The starting design is a 72-residue minibinder that lays two helices, joined by a loop, across a largely helical face of its target, a YbaB/EbfC DNA-binding family protein from Actinomycetes. Every structure and every effect on binding described here is computed rather than measured.

Target sequence: MRIEVEGSNPTADLESLRDWFAEVDELRGRVDEIQAPAGADKLGPLLEALSVAAGSGGVAAAVAASVIAWLRTRAGVVRVRVERPDGTKVSVDATSVRTLSPEAVRAQVEQLLSAIEPPR

Starting binder: HSEILEEIRRELINYIYQMVYLNEILDEILYRNEGGDGGIDEAKALRIFAQVKRLYEKHFEKKIEAKLKKAA

A model of the two together, with the target as the first chain:
Amino acid sequence: MRIEVEGSNPTADLESLRDWFAEVDELRGRVDEIQAPAGADKLGPLLEALSVAAGSGGVAAAVAASVIAWLRTRAGVVRVRVERPDGTKVSVDATSVRTLSPEAVRAQVEQLLSAIEPPR
Amino acid sequence: HSEILEEIRRELINYIYQMVYLNEILDEILYRNEGGDGGIDEAKALRIFAQVKRLYEKHFEKKIEAKLKKAA
């Protein structure tokens, strides 16, 4: 699956999210960086997206928990977009997760898991 | 009076509140595992939760440390 971040500083936020994923055992070794080519101004490659190797409910749970918790640490306008190889897309906003009641956060986690996991 | 102390107090309250939200995330993961075949087992769900919780704790610690540096 492909994961992108939108906001005022998407590269820095995506690097932060990558660092979070690296600390979760279910995601270790399953996350690849998707980088834009270096620009004409000699800046190095910019992190454009993360690619997570889907394959189990453990991966989906780890992504959902990490993304929701990470979004609650963001102070500004930030959105995470998750796209499956089949073209299924879901997005979650930091503002939404910061203002939701506990039961509404639970519904957001279920919604993200349903979009990430294959239907049974 | 210290505006920094009030900011730290608010961060502690937010930390406690975030723990409530992390528990809701865990409950949904466990519920989904209970409701279907091929989900994750409880031990794996708890490990994911512990790792995510530790990540938030590191974020909170850095946030407090940064506020103390601004006061210096």
């Amino acid at each position: 699956m492909r994961i992108e971040v939108e906001g005022s500083n998407p590269t820095a936020d995506l690097e932060s999210l990558r660092d979070w994923f690296a600390e979760v055992d279910e995601l270790r070794g399953r996350v690849d960086e998707i980088q834009a080519p270096a620009g004409a101004d000699k800046l190095g490659p910019l992190l454009e997206a993360l690619s997570v190797a889907a394959g189990s409910g453990g991966v989906a749970a780890a992504v959902a928990a990490s993304v929701i918790a990470w979004l609650r640490t963001r102070a500004g306008v930030v959105r995470v977009r998750v796209e499956r190889p089949d073209g299924t897309k879901v997005s979650v906003d930091a503002t939404s997760v910061r203002t939701l009641s506990p039961e509404a956060v639970r519904a957001q986690v279920e919604q993200l898991l349903s979009a990430i996991e294959p239907p049974r | 009076h210290s505006e920094i102390l009030e900011e730290i107090r608010r961060e502690l309250i937010n930390y406690i509140y975030q723990m409530v939200y992390l528990n809701e995330i865990l409950d949904e993961i466990l519920y989904r595992n209970e409701g279907g075949d091929g989900g994750i087992d409880e031990a794996k769900a708890l490990r994911i939760f512990a790792q995510v919780k530790r990540l938030y704790e590191k974020h909170f610690e850095k946030k407090i440390e940064a506020k103390l540096k601004k006061a210096a």

On binder helix 1, Tyr21 nestles among target Arg72, Leu100, Ser101, Pro102 and Val105, while Ile25 and Ile29 cover nonpolar surface and Glu28 and Arg32 form salt bridges. Helix 2 runs past target Trp20 and the acidic stretch from Glu23 to Glu26. Each variant mutates the incumbent, the best binder so far, and its mutations are carried forward only if it takes over.

I40L+L55Q scores level with the starting design. In the binder's loop, Leu40 keeps target Gly58 but loses Gly57. Gln55 lies against target Trp20 and Glu23 as leucine did, suggesting that this helix 2 site can accept a polar side chain.

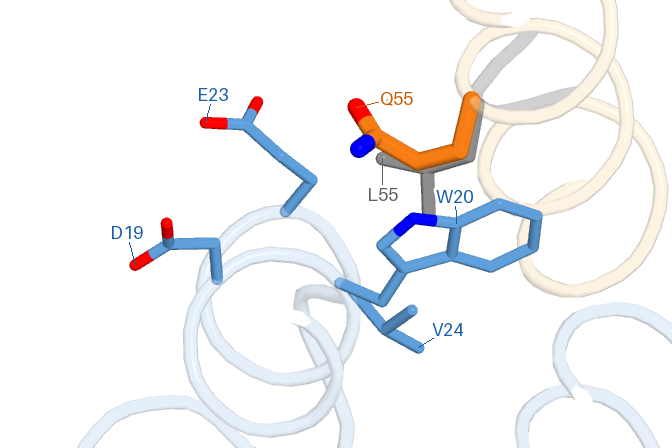
L55Q near target Trp20 and Glu23, with the old side chain gray, the new one orange and target residues blue. Throughout, dashed lines are the polar contacts of just the one model drawn; only those that persist from model to model count as bonds in the text.

Q51S+V52I is computed to be neutral. On helix 2, the shorter Ser51 gives up glutamine's hydrogen bonds to target Asp25 but finds the backbone of target Glu23, which may compensate. Ile52 rests on target Ala65, as valine did.

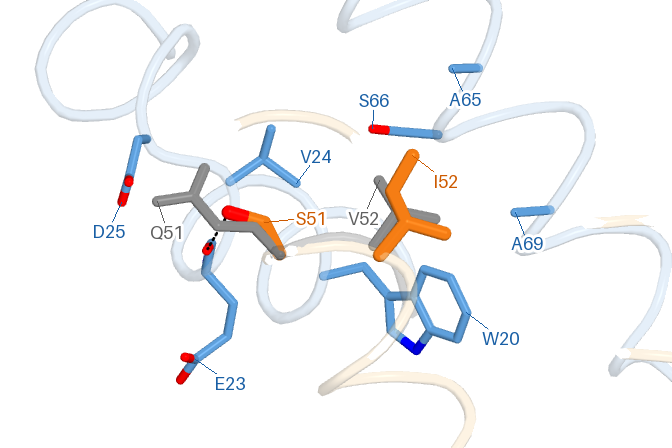
Q51S and V52I with target Glu23, Val24, Asp25 and Ala65.

D27E+E28L also ties with the incumbent. Binder position 27 has little contact to lose. Leu28 cannot keep the salt bridge to target Arg106, but still lies against that residue, Val109 and Glu110. Removing a negative charge beside target Glu110 may offset the lost bridge.

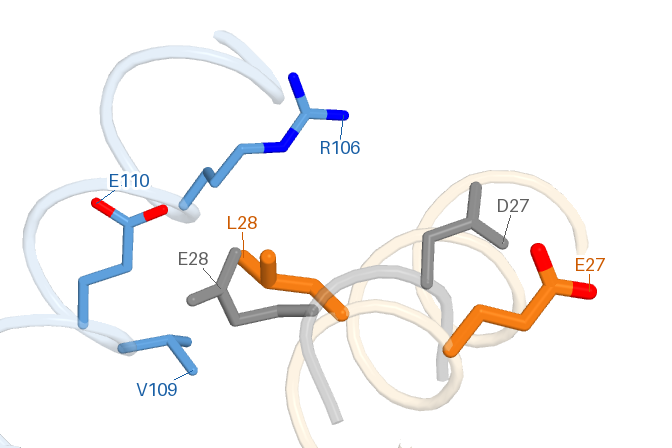
D27E and E28L with target Arg106, Val109 and Glu110.

R32I+Q51A+L55I scores far below the incumbent. No reliable placement emerges, so only the old contacts offer clues. Isoleucine cannot reproduce the salt bridges from Arg32 to target Glu110 and Glu117, nor alanine the hydrogen bonds from Gln51 to target Asp25. These losses plausibly hurt, though they cannot be separated from the altered branching at binder position 55.

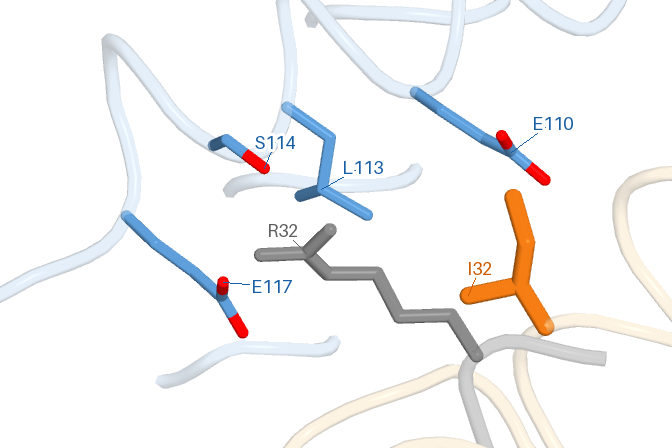
R32I with target Glu110, Leu113, Ser114 and Glu117.

With E24A+I48V, the computed standing is about unchanged. Ala24 still touches target Pro102 without the salt bridge to Arg106, and Val48 keeps target Ala62 while losing Glu26. Neither lost contact appears essential.

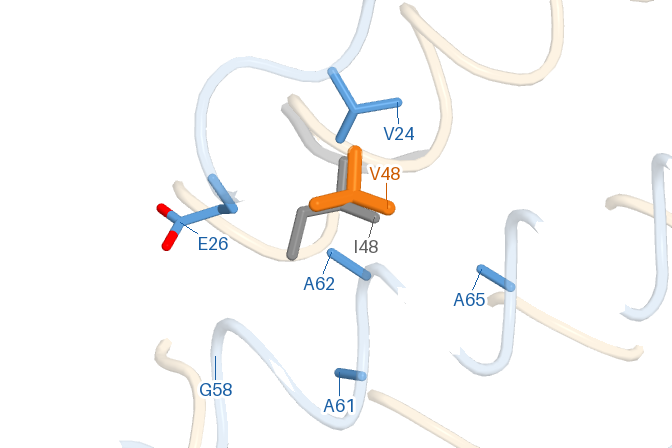
I48V with target Val24, Glu26 and Ala62.

Y21D+I25V+V52D is computed to be strongly unfavorable, and its position on the target is uncertain. Asp21 removes a ring with broad contacts and a hydrogen bond to the backbone of target Leu100. Val25 shortens a side chain that covered target Ala65, Ile68 and Val109, and Asp52 puts a charge where valine met Ala65. Lost packing and the cost of burying carboxylates are likely explanations.

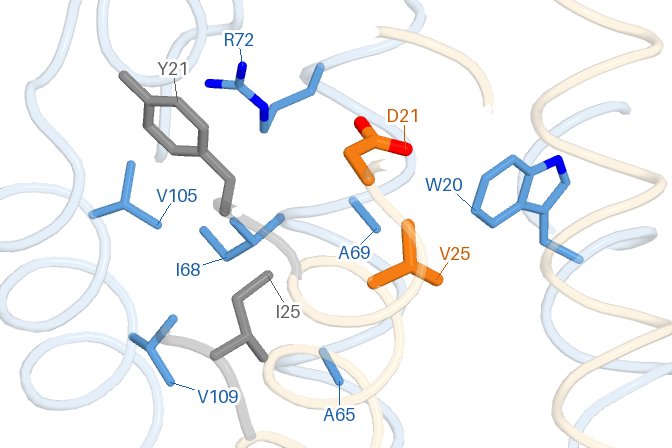
Y21D and I25V, laid onto the earlier design's pose, with target Ala65, Ile68, Arg72 and Val109.

Q18W+Y21K scores below the incumbent, again without a dependable model of the complex. Gln18 had hydrogen-bonded to target Arg72, and Tyr21 had leaned on it. Tryptophan may crowd this site, while lysine trades the ring for a positive charge near the arginine. Either could be responsible.

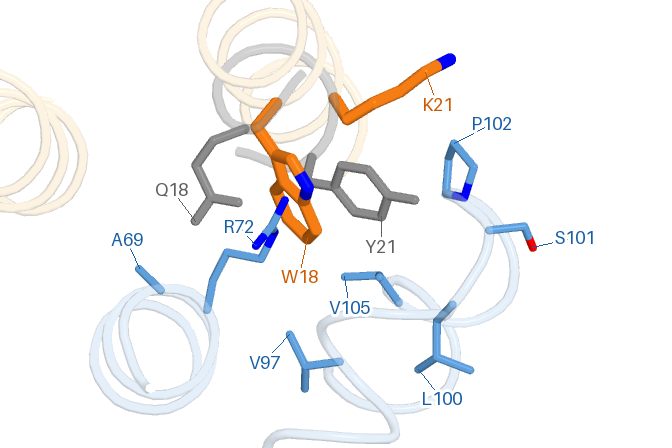
Q18W and Y21K with target Arg72, Leu100, Pro102 and Val105.

Q18N+V52I scores above the starting design and becomes the incumbent. Asn18 keeps the hydrogen bond to target Arg72 with a shorter side chain, and Ile52 brings more nonpolar bulk to target Ala65. Elsewhere, binder Ile25 reaches target Ala69 and binder Arg47 pairs with target Asp25. A snugger fit is plausible, but V52I brought no gain alongside Q51S, so neither mutation can take sole credit.

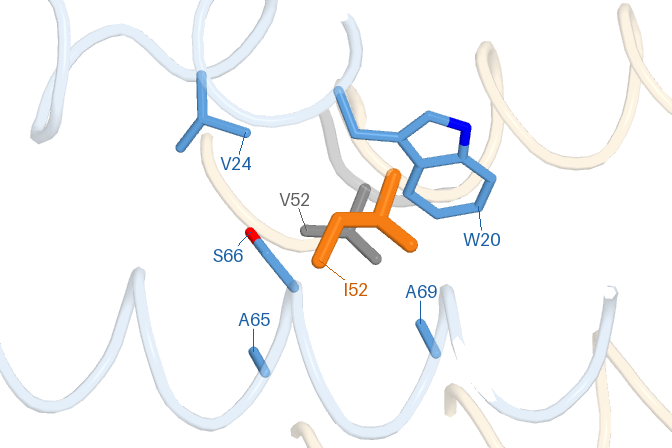
V52I with target Trp20, Val24, Ala65 and Ala69.

Y56M+K58Y scores far below this new incumbent. Met56 preserves helix 2's contacts with target Trp20, Ala69 and Thr73, but lacks the hydroxyl for a hydrogen bond to the Ala69 backbone. Tyr58 finds no lasting partner where lysine grazed target Glu23, and binder Arg47 loses its salt bridge. The drop may reflect weaker polar anchoring along this helix.

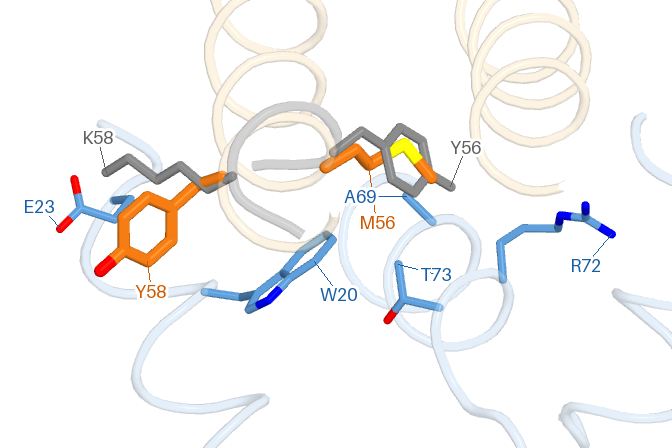
Y56M and K58Y with target Trp20, Glu23, Ala69 and Thr73.

R32N+I48V is computed to be unfavorable. Asn32 still meets target Leu113, but the salt bridges to Glu110 and Glu117 and the hydrogen bond to Ser114 disappear. Val48 keeps its neighbors and adds target Val24. Since I48V was tolerated in an earlier pairing, losing arginine's reach and charge is the likelier cause.

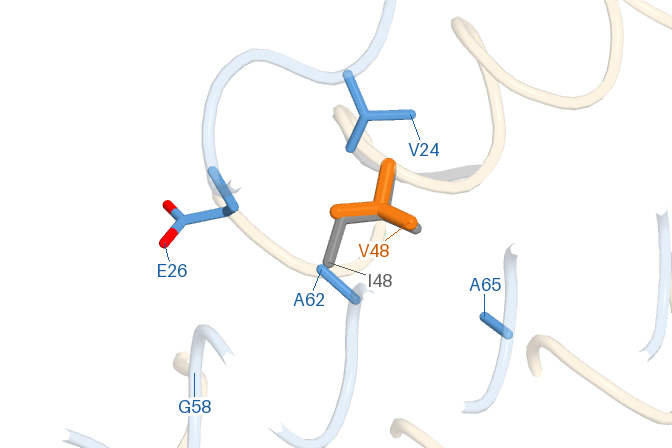
I48V with target Val24, Glu26, Ala62 and Ala65.

E28F+I29L scores below the incumbent. Phe28 spreads onto target Ala61, Ala65 and Leu113 at the price of the Arg106 salt bridge, while Leu29 slips off target Ala61. Binder Tyr21 loses its hydrogen bond to target Leu100, which binder Tyr17 picks up. Extra contact in one place seems to come with a disturbed fit farther along helix 1.

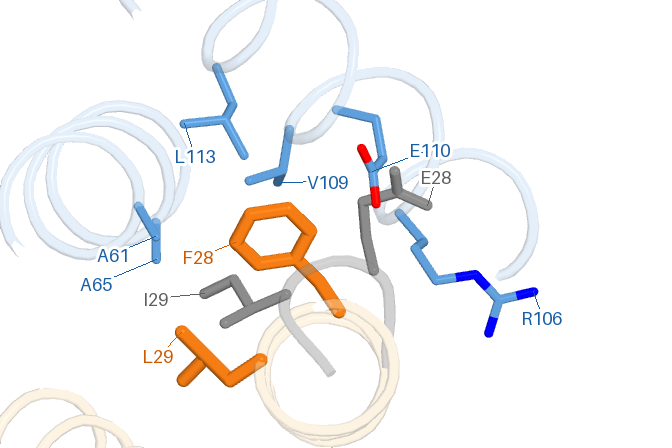
E28F and I29L with target Ala61, Ala65, Arg106 and Leu113.

For E24K+G38T, the computed effect is strongly unfavorable. Lys24 keeps target Pro102 and adds Val105, but brings positive charge toward Arg106. In the loop, Thr38 makes a backbone hydrogen bond with target Gly58 instead of Gly57. Binder Arg32 also loses target Ser114, and binder Tyr56 loses target Trp20. Charge repulsion or the loss of glycine's flexibility could explain the result.

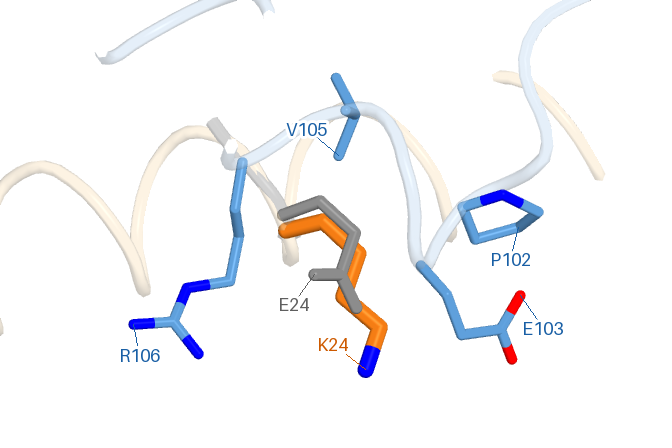
E24K with target Pro102, Glu103, Val105 and Arg106.

Y17W+E24A+D27N is computed to be favorable, and all three mutations are carried forward. Ala24 fits against target Pro102 and Arg106 and removes a carboxylate that sat near target Glu103. Trp17 and Asn27 only brush the target, and position 27 gives up a hydrogen bond to target Arg106. Relief of repulsion may help, but E24A was neutral when paired with I48V, so the gain belongs to the set.

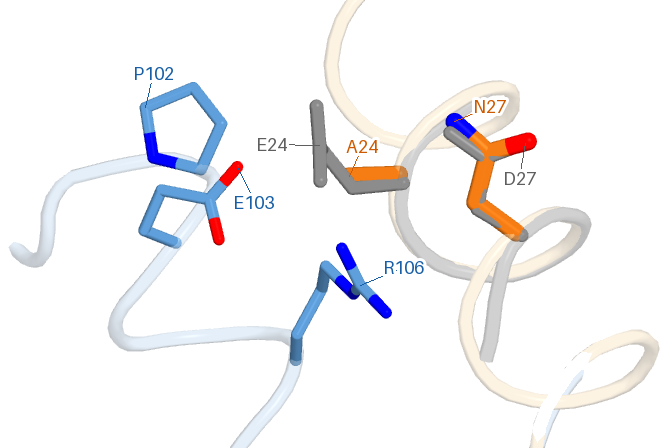
E24A and D27N with target Pro102, Glu103 and Arg106.

G39Y+K67I scores above the incumbent and replaces it. Tyr39, in the loop, merely skims target Gly57 and Gly58, and helix 2 position 67 has no persistent target contact before or after. The contacts do not explain this gain.

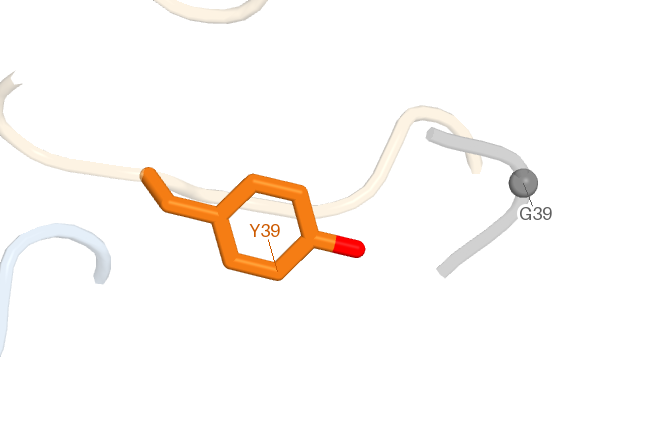
G39Y, with the old binder laid onto the new pose and no target residue close enough to draw.

V20A+I29F scores far below the incumbent. Ala20 retains little of valine's contact with target Pro102. Phe29 extends beyond target Ala61 to Ala65 and Leu113, while binder Ile25 loses target Ala69 and binder Arg47 loses its bridge to target Asp25. The ring may be too bulky for this surface, though the trimmed valine could matter too.

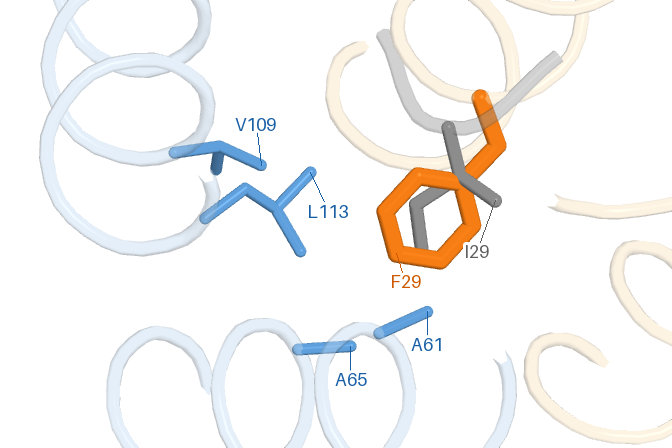
I29F with target Ala61, Ala65, Val109 and Leu113.

R32S+I40L+L55F is computed to be highly unfavorable. Ser32 loses arginine's links to target Ser114 and Glu117 and scarcely reaches Leu113. In the loop, Leu40 draws away from target Gly58 and Ala61, and Asp37 loses a salt bridge to target Arg120. Phe55 keeps leucine's partners. The result fits an important role for binder Arg32, although no variant changes it alone.

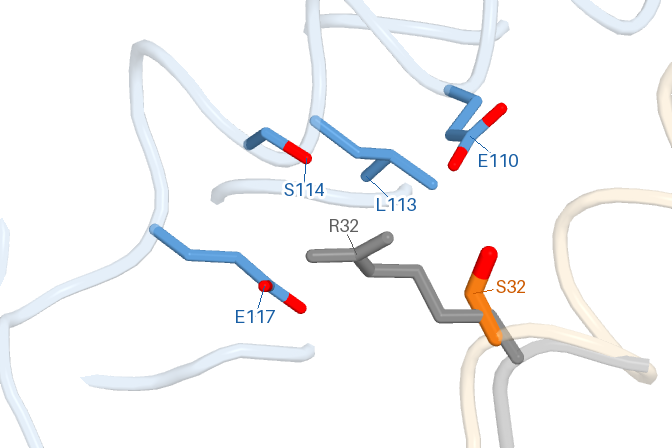
R32S with target Glu110, Leu113, Ser114 and Glu117.

The best design overall carries Y17W+Q18N+E24A+D27N+G39Y+V52I+K67I. It scores far above the start, and its interface is predicted with confidence.

Final binder: HSEILEEIRRELINYIWNMVYLNAILNEILYRNEGGDGYIDEAKALRIFAQIKRLYEKHFEKKIEAILKKAA

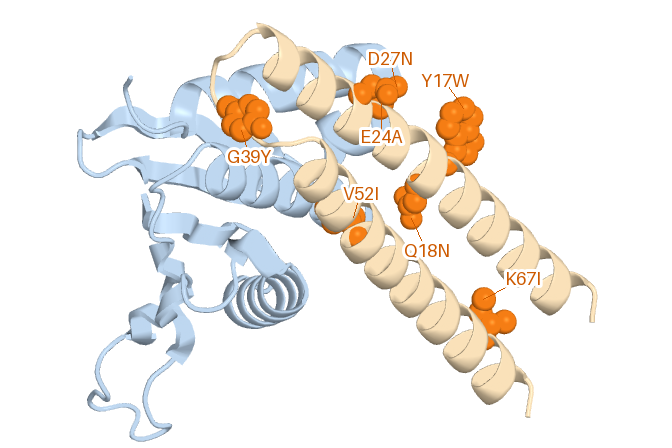
The final complex, with the target pale blue, the binder pale orange and side chains that differ from the start as orange spheres.

Against this target, the predictions favor a closely fitted nonpolar center bordered by polar anchors. In the center, binder Ile25, Ile29, Ile48 and Ile52 supply medium-sized aliphatic side chains over target Ala61, Ala62, Ala65 and Ala69. Tyrosines at binder positions 21 and 56 combine ring packing with hydrogen bonds to the target backbone. A long, positive Arg32 suits the region around target Glu117, binder Arg47 and Lys58 complement the acidic stretch from target Glu23 to Glu26, and binder Asn18 offers an amide to target Arg72. Beside target Pro102, the favored binder residues are the compact, uncharged Val20 and Ala24.

The predictions disfavor variants that replace either tyrosine anchor or Arg32, put a carboxylate in the nonpolar center, place phenylalanine at binder position 28 or 29, or combine Lys24 with the loss of loop Gly38. Because the mutations came in groups, these preferences are inferences, best supported at binder positions 21 and 32, where different replacements repeatedly accompany a decline.